# A nanobody against the toxin RelE

The target is RelE, the toxin of a bacterial addiction module. Its binding site spans helices bearing both hydrophobic and charged side chains, a neighbouring strand and nearby loops.

Target sequence: MLKIEKGTKYAVVYTKAFLRDFRRLDKSDRYDLQKLHTIIQQLADGEILDASPRHHRLHGDMQGFFECHIQGDWLLVYERREKELILVAQRTGTHSALFG

Starting nanobody: QVQLVESGGGLVQPGGRLRLSCAASGFTGPPLMYQWYRQSPGTERELVAAIFLLLGATDYGDSVKGRFTISRDNAKTTVYLEMNSLKPEDTATYYCSASRRRREYWGRGTQVTVSS

This is the structural model for those sequences.
């Protein structure tokens, strides 16, 4: 688990899986990773995202996590731990790449 | 032209330390990340460490976590790999890599040999 944007309401932690996803997306020219970072910053500041990008609770194996559309079918899967004030960036990528 | 030049490799005894440097030039804007990879003869390259400039994060391969540290200078022109508690298994050619929009850039590598 990796560290922490200074000055935000939530400290940001990136999972190893997220970092692998990030490196994979960076090798493609279809993803503007600055947009992903902007969304993560908004979540870390405590803002609730509107319908675009959308914020949805996940179920099943991913219960307790949320998803947010970055652009099109590109998702961020995250968890915001209110007691610890931690935002965990869990996964990112297309729905099919993440959920199969 | 983008150029990555590694230096700082050499021969060191087990338990020793080395600091590798990667001098980067020719980028018109900062890359999103830098990476150190290593490779021994007959093996595939493996990720050693990454620094994610956009995220402000680092990551390490399991075999080096706690012993190696990736860092960069404020000008983002030099990336370092501080290697401590070196083991014979760390013997490899170490490569610096940078990623920027479709493109991976690689240095020529620097040899690290850990032997008694």
């Amino acid at each position: 688990m990796l560290k922490i944007e200074k000055g935000t309401k939530y400290a940001v932690v990136y999972t190893k899986a997220f970092l692998r996803d990030f490196r994979r997306l960076d090798k493609s020219d279809r993803y503007d990773l600055q947009k992903l970072h902007t969304i993560i910053q908004q979540l870390a500041d405590g803002e609730i995202l509107d319908a675009s990008p959308r914020h949805h609770r996940l179920h099943g194996d991913m219960q307790g996590f949320f998803e947010c559309h970055i652009q099109g079918d590109w998702l961020l899967v995250y968890e915001r731990r209110e007691k610890e004030l931690i935002l965990v960036a869990q996964r990112t990528g297309t729905h099919s790449a993440l959920f199969g | 032209q983008v150029q990555l030049v590694e230096s700082g490799g050499g021969l060191v005894q087990p338990g020793g330390r080395l600091r590798l440097s990667c001098a980067a030039s020719g980028f018109t804007g900062p890359p999103l990340m830098y990476q150190w990879y290593r490779q021994s003869p007959g093996t595939e390259r493996e990720l050693v460490a990454a620094i994610f400039l956009l995220l402000g994060a680092t990551d390490y391969g399991d075999s080096v976590k706690g012993r190696f540290t990736i860092s960069r200078d404020n000008a983002k022109t030099t990336v370092y790999l501080e290697m401590n508690s070196l083991k014979p298994e760390d013997t490899a050619t170490y490569y610096c890599s940078a990623s920027r929009r479709r493109r991976e850039y690689w240095g020529r590598g620097t040899q690290v040999t850990v032997s008694s």

All structures and binding effects described here were predicted by computation, not measured. Numbering is sequential along each chain, not by an antibody scheme. Mutations were always in the binder, and residues named as contacts belong to the target. Each variant was made from, and compared with, the current lead, initially the starting nanobody.

## CDR2 and the target's helices

The first variant combined L to Y at position 54 (CDR2) with E to W at position 104 (CDR3). L54 had packed against L33, Q34 and H37, with a backbone hydrogen bond to H37; E104 had formed a salt bridge with K27. The predicted interaction suffered. Y54 no longer reached L33, and W104 merely rested against K27, so lost packing or lost charge pairing could have been responsible.

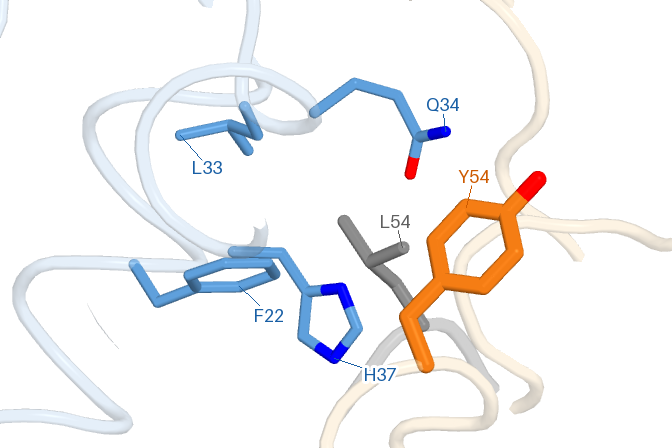
L to Y at position 54 near target F22, L33, Q34 and H37, with the old side chain gray, the new one orange and target residues blue. Dashes in these pictures mark polar contacts in a single prediction; the description keeps to bonds found in a majority of the models.

Next, L to Y at position 54 was tried alone, replacing the same leucine against L33, Q34 and H37. The modelled hold on the target loosened greatly. No reliable pose emerged, suggesting that the bulky ring fitted poorly, though why the double mutant fared less badly was unclear.

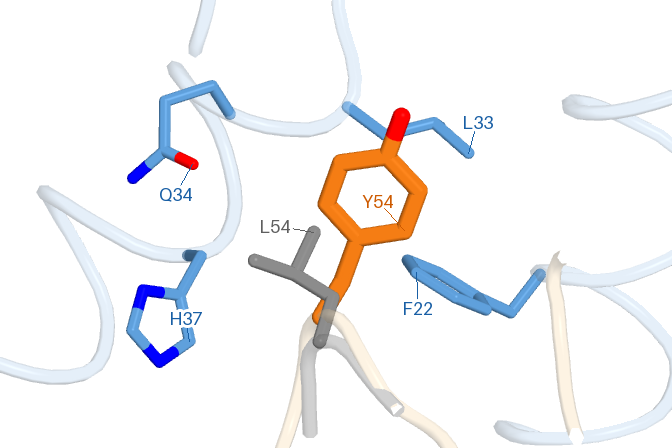
L to Y at position 54 beside target F22, L33, Q34 and H37.

L to P at position 55 replaced a CDR2 leucine lying against Y14 and F22. This variant was predicted to bind far less strongly than the current lead, and could not be placed confidently. Proline probably removed hydrophobic reach and constrained the loop's backbone.

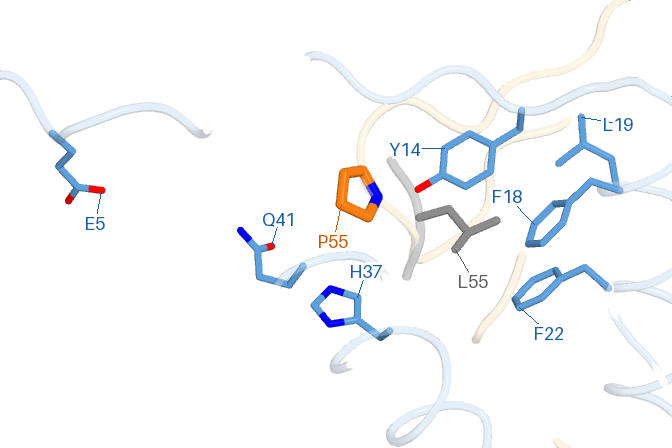
L to P at position 55 near target Y14, F18, L19 and F22.

D to L at position 59 (CDR2) came with S to D at position 99 (CDR3). D59 had formed a salt bridge with K16 and touched L19; S99 had grazed D26. Together they heavily disfavored predicted binding, leaving no dependable pose. Removing the salt bridge and placing an acid near D26 were both plausible causes.

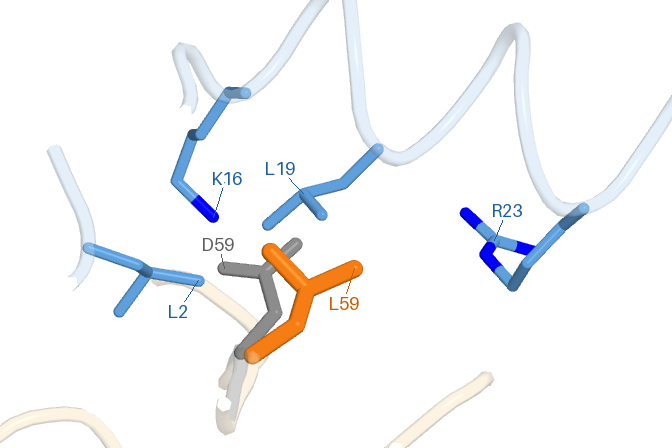
D to L at position 59, laid onto the earlier pose, near target K16, L19 and R23.

F to K at position 52 (CDR2) was paired with D to N at position 59. F52 had covered L19, F22 and R23, while D59 had paired with K16. These mutations yielded a far looser predicted binder, again with an uncertain pose. Lysine likely suited the hydrophobic patch poorly, and asparagine lacked the charge to pair with K16.

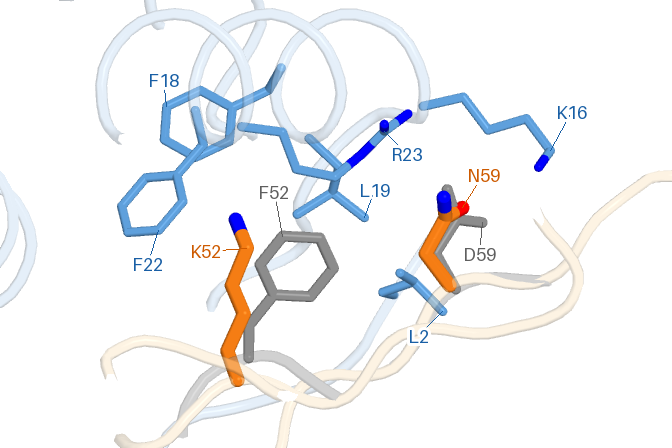
F to K at position 52 and D to N at position 59, laid onto the earlier pose, near target K16, L19, F22 and R23.

## Around target D26

S to L at position 99 replaced the serine at the edge of D26. The computed interaction suffered. Leucine also only brushed D26, and could offer its carboxylate no hydrogen bond. Elsewhere, binder T58 bonded to the backbone of M1, but binder K65 approached the like-charged K16, perhaps at a cost.

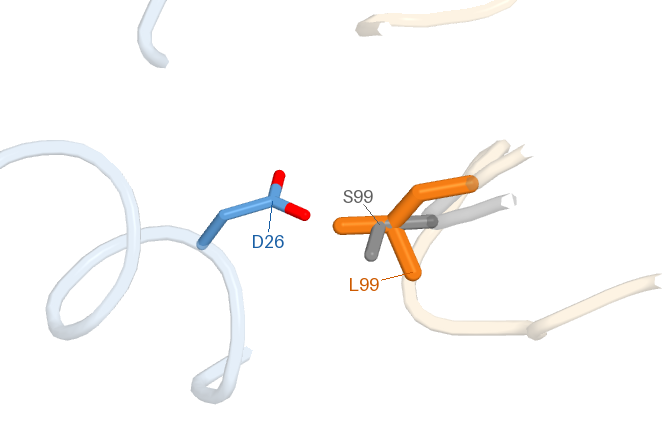
S to L at position 99 beside target D26.

G to K at position 56 (CDR2) accompanied S to N at position 99. The old residues had barely reached K3 and D26, respectively. The predicted hold tightened, and this variant became the current lead. K56 only skimmed E5, whereas N99 hydrogen-bonded to D26. That bond was a plausible explanation, although neither mutation was tested alone.

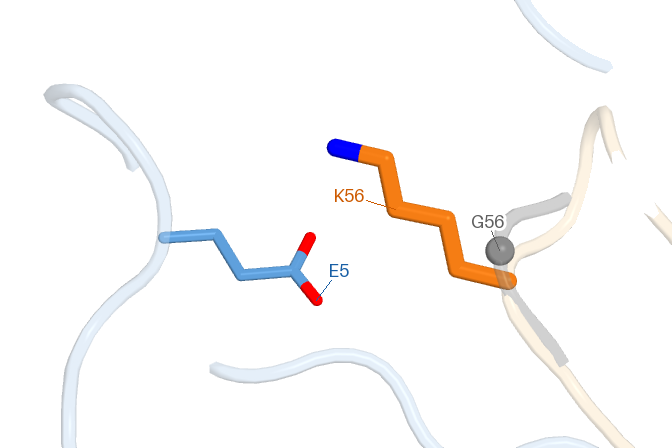
G to K at position 56 beside target E5.

L to T at position 32 changed a CDR1 residue in marginal contact with D26 and L33. The variant was predicted to bind more strongly and became the current lead. T32 packed against D26 and hydrogen-bonded to it, while binder R102 gained contact with S28. A small hydroxyl-bearing side chain apparently suited the acid better than leucine had.

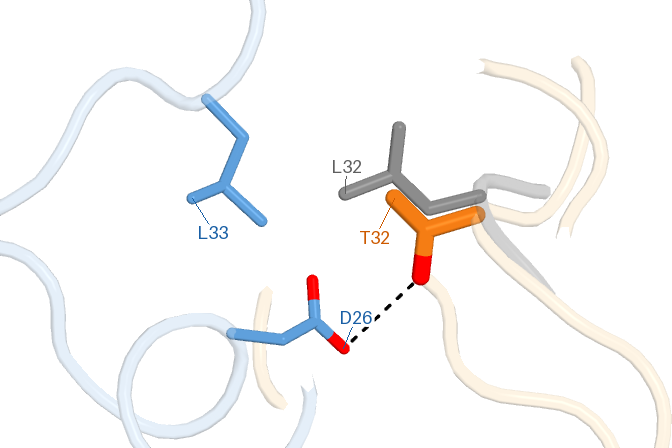
L to T at position 32 near target D26 and L33.

M to I at position 33 (CDR1) was combined with R to T at position 103 (CDR3). M33 had lain against F22, R23 and D26; R103 had no lasting contact. The pair was roughly neutral for predicted binding and was not kept. Isoleucine preserved methionine's contacts and T103 stayed off the target, consistent with little change.

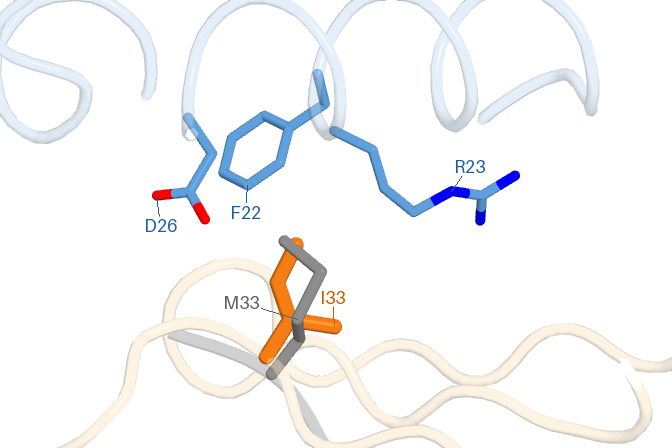
M to I at position 33 near target F22, R23 and D26.

T to E at position 32 came with L to Y at position 54, replacing the hydrogen-bond partner of D26 and the leucine against L33, Q34 and H37. The result was a looser predicted binder. E32 set a negative charge beside D26, Y54 again missed L33, and binder R102 left K27. Either mutation could have hurt.

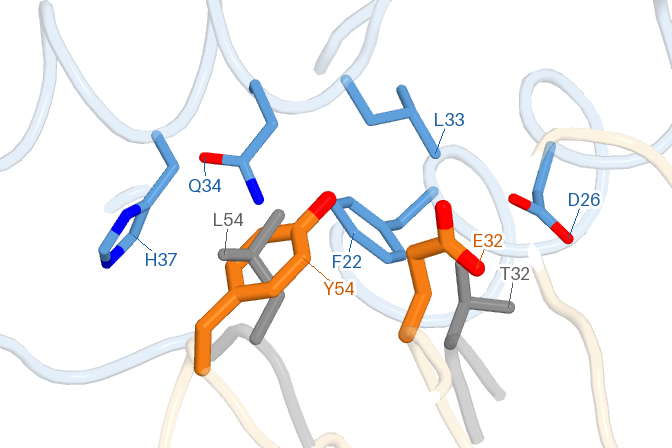
T to E at position 32 and L to Y at position 54 near target D26, L33, Q34 and H37.

## The hydrophobic patch and its edges

One variant carried M to L at position 33, L to I at positions 54 and 55, and A to I at position 57 (CDR2). M33 had touched F22, R23 and D26; L54 had touched L33, Q34 and H37; L55 and A57 had shared Y14, with L55 also on F22. The modelled interaction suffered. The isoleucines found new contacts, including K3 and L19 for I57, but position 33 slipped off F22, and binder D59 and Y60 lost their bonds to K16. Those losses may have outweighed the added packing.

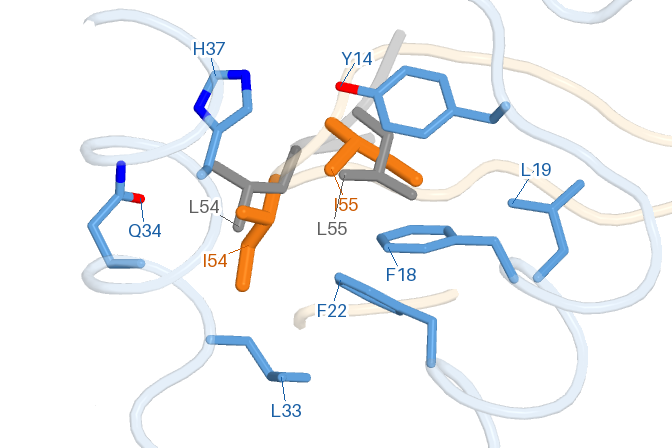
L to I at positions 54 and 55 near target Y14, F22, L33 and H37.

L to I at position 54 was then tried alone, at the contact with L33, Q34 and H37. The predicted hold was essentially unchanged, so the current lead stayed. Isoleucine retained those contacts and added F22, while binder L55 reached F18. Either aliphatic side chain seemed to fit.

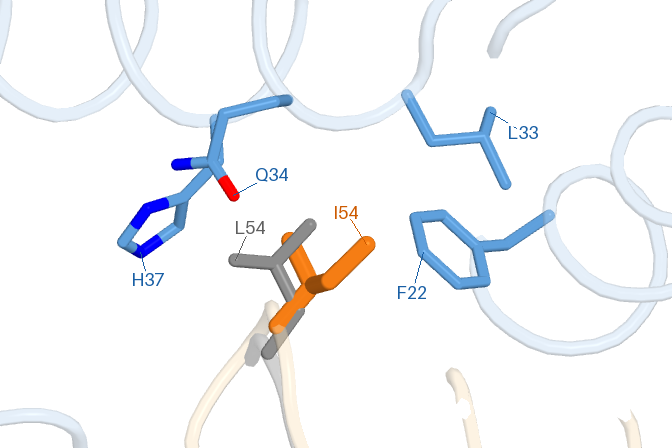
L to I at position 54 beside target F22, L33, Q34 and H37.

L to F at position 55 and N to R at position 99 replaced residues that had packed on Y14 and F22 and bonded to D26, respectively. The variant was predicted to bind far less strongly. F55 added F18 and H37, and R99 formed a salt bridge with D26 and a hydrogen bond to the R23 backbone. However, R99 also pressed against the like-charged K27, and binder L54 and R102 lost Q34 and K27, respectively. Repulsion or crowding may have overridden the gains.

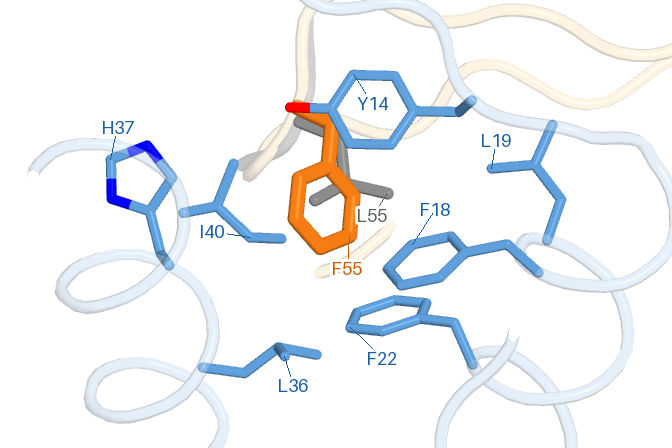
L to F at position 55 near target Y14, F18, F22 and H37.

Another variant combined M to I at position 33, L to I at position 54, A to V at position 57 and R to A at position 102 (CDR3). M33 and L54 had held their helical contacts, A57 had touched Y14, and R102 had lain along K27, S28 and D29, forming a salt bridge with D29. The combination favored predicted binding and became the current lead. V57 extended onto K3, I4 and E5, and binder K56 and D59 settled against E5 and K3, respectively. I54 kept leucine's contacts, I33 kept only F22, and A102 touched S28 and D29 without a salt bridge. Broader packing near the target's N-terminus may have helped, but valine's effect was not isolated.

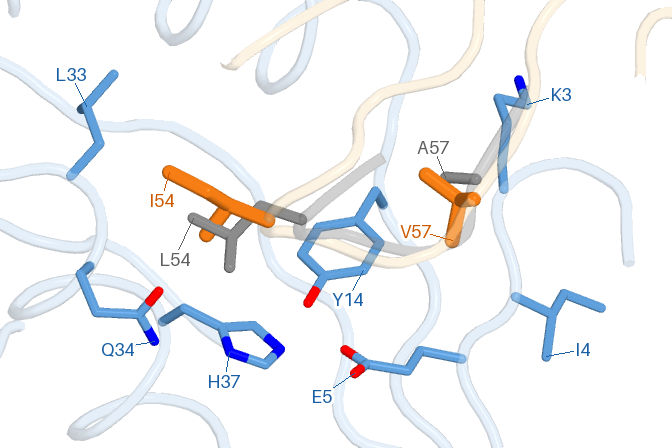
L to I at position 54 and A to V at position 57 near target K3, I4, E5, Y14, L33 and H37.

T to Y at position 58 changed a CDR2 residue whose backbone hydrogen-bonded to that of K3. It yielded a binder predicted to be about equivalent, and was not kept. The bond persisted, presumably because it did not depend on the side chain, and binder A102 picked up K27.

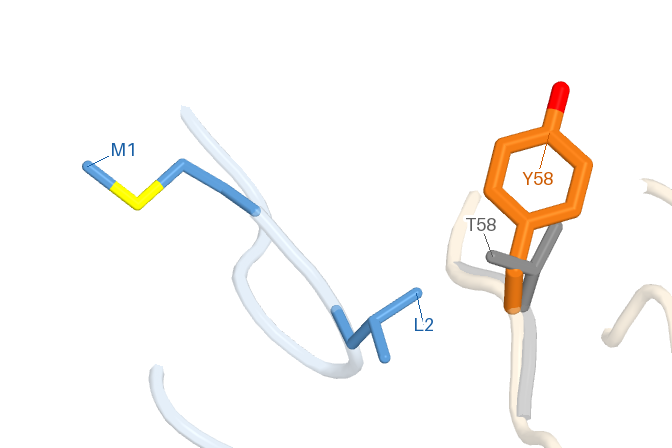
T to Y at position 58 near target M1 and L2.

F to L at position 52 removed the ring spanning L19, F22 and R23. The predicted interaction suffered. Leucine reached only F22, and although neighbouring residues gained contacts, binder T32 packed less against D26 and V57 left E5. The smaller side chain probably underfilled the patch.

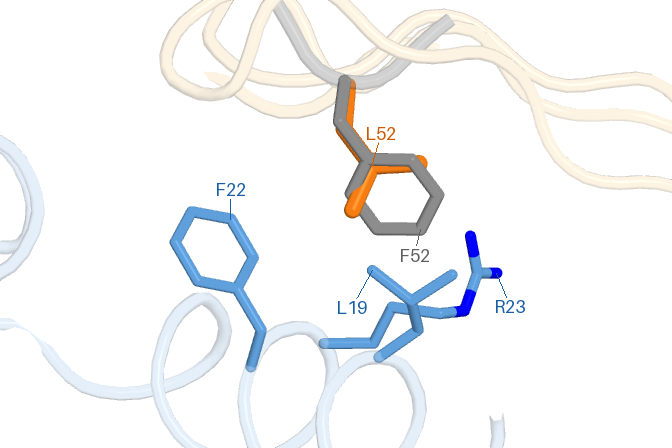
F to L at position 52 near target L19, F22 and R23.

I to A at position 54 and V to A at position 57 came with T to H at position 58 and N to H at position 99. I54 had packed on L33, Q34 and H37, and V57 on K3, I4, E5 and Y14; T58 had bonded to K3, and N99 to D26. The modelled hold loosened greatly. A54 kept only the backbone bond to H37, A57 touched only Y14, and H58 lost K3, though H99 still bonded to D26. Contacts around R23 also rearranged. Stripped packing was a likely contributor.

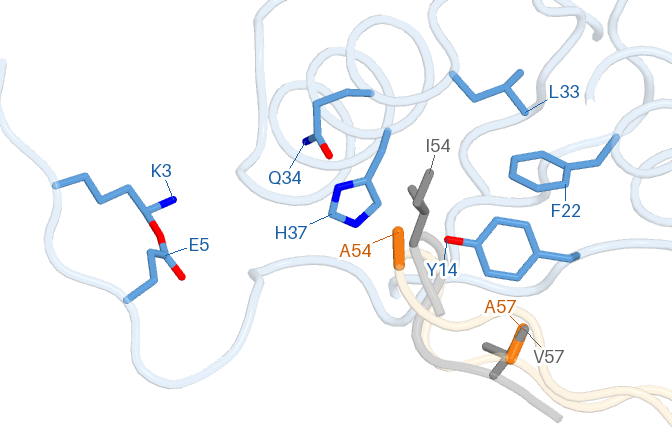
I to A at position 54 and V to A at position 57 near target K3, E5, Y14, L33 and H37.

## What the target asks of a binder

The best design carried T32, I33, I54, K56, V57, N99 and A102. It had a confidently modelled interface and was predicted to bind far better than the starting nanobody.

Final sequence: QVQLVESGGGLVQPGGRLRLSCAASGFTGPPTIYQWYRQSPGTERELVAAIFLILKVTDYGDSVKGRFTISRDNAKTTVYLEMNSLKPEDTATYYCSANRRAREYWGRGTQVTVSS

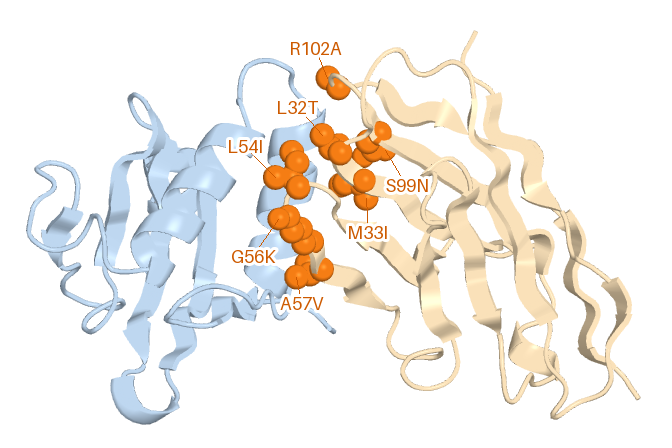
The final complex, with the target pale blue, the binder pale orange and side chains differing from the start as orange spheres.

The predictions favored a hydrophobic centre: phenylalanine at binder position 52 over L19, F22 and R23, leucine or isoleucine at 54 against L33 and H37, and leucine at 55 on Y14 and F22. Methionine or isoleucine served at 33, and valine at 57 featured in the best combination.

Around that centre, they favored small, neutral hydrogen-bond donors facing D26 (T32 and, less certainly, N99), with D59 and the Y60 backbone holding K16. Position 58 bound through its backbone and accepted threonine or tyrosine.

They disfavored tyrosine at 54, proline at 55, and leucine at 52 or 99. On evidence from combined mutations only, they also argued against acids facing D26, arginine beside K27, lysine at 52, loss of the charge at 59, and alanines at both 54 and 57.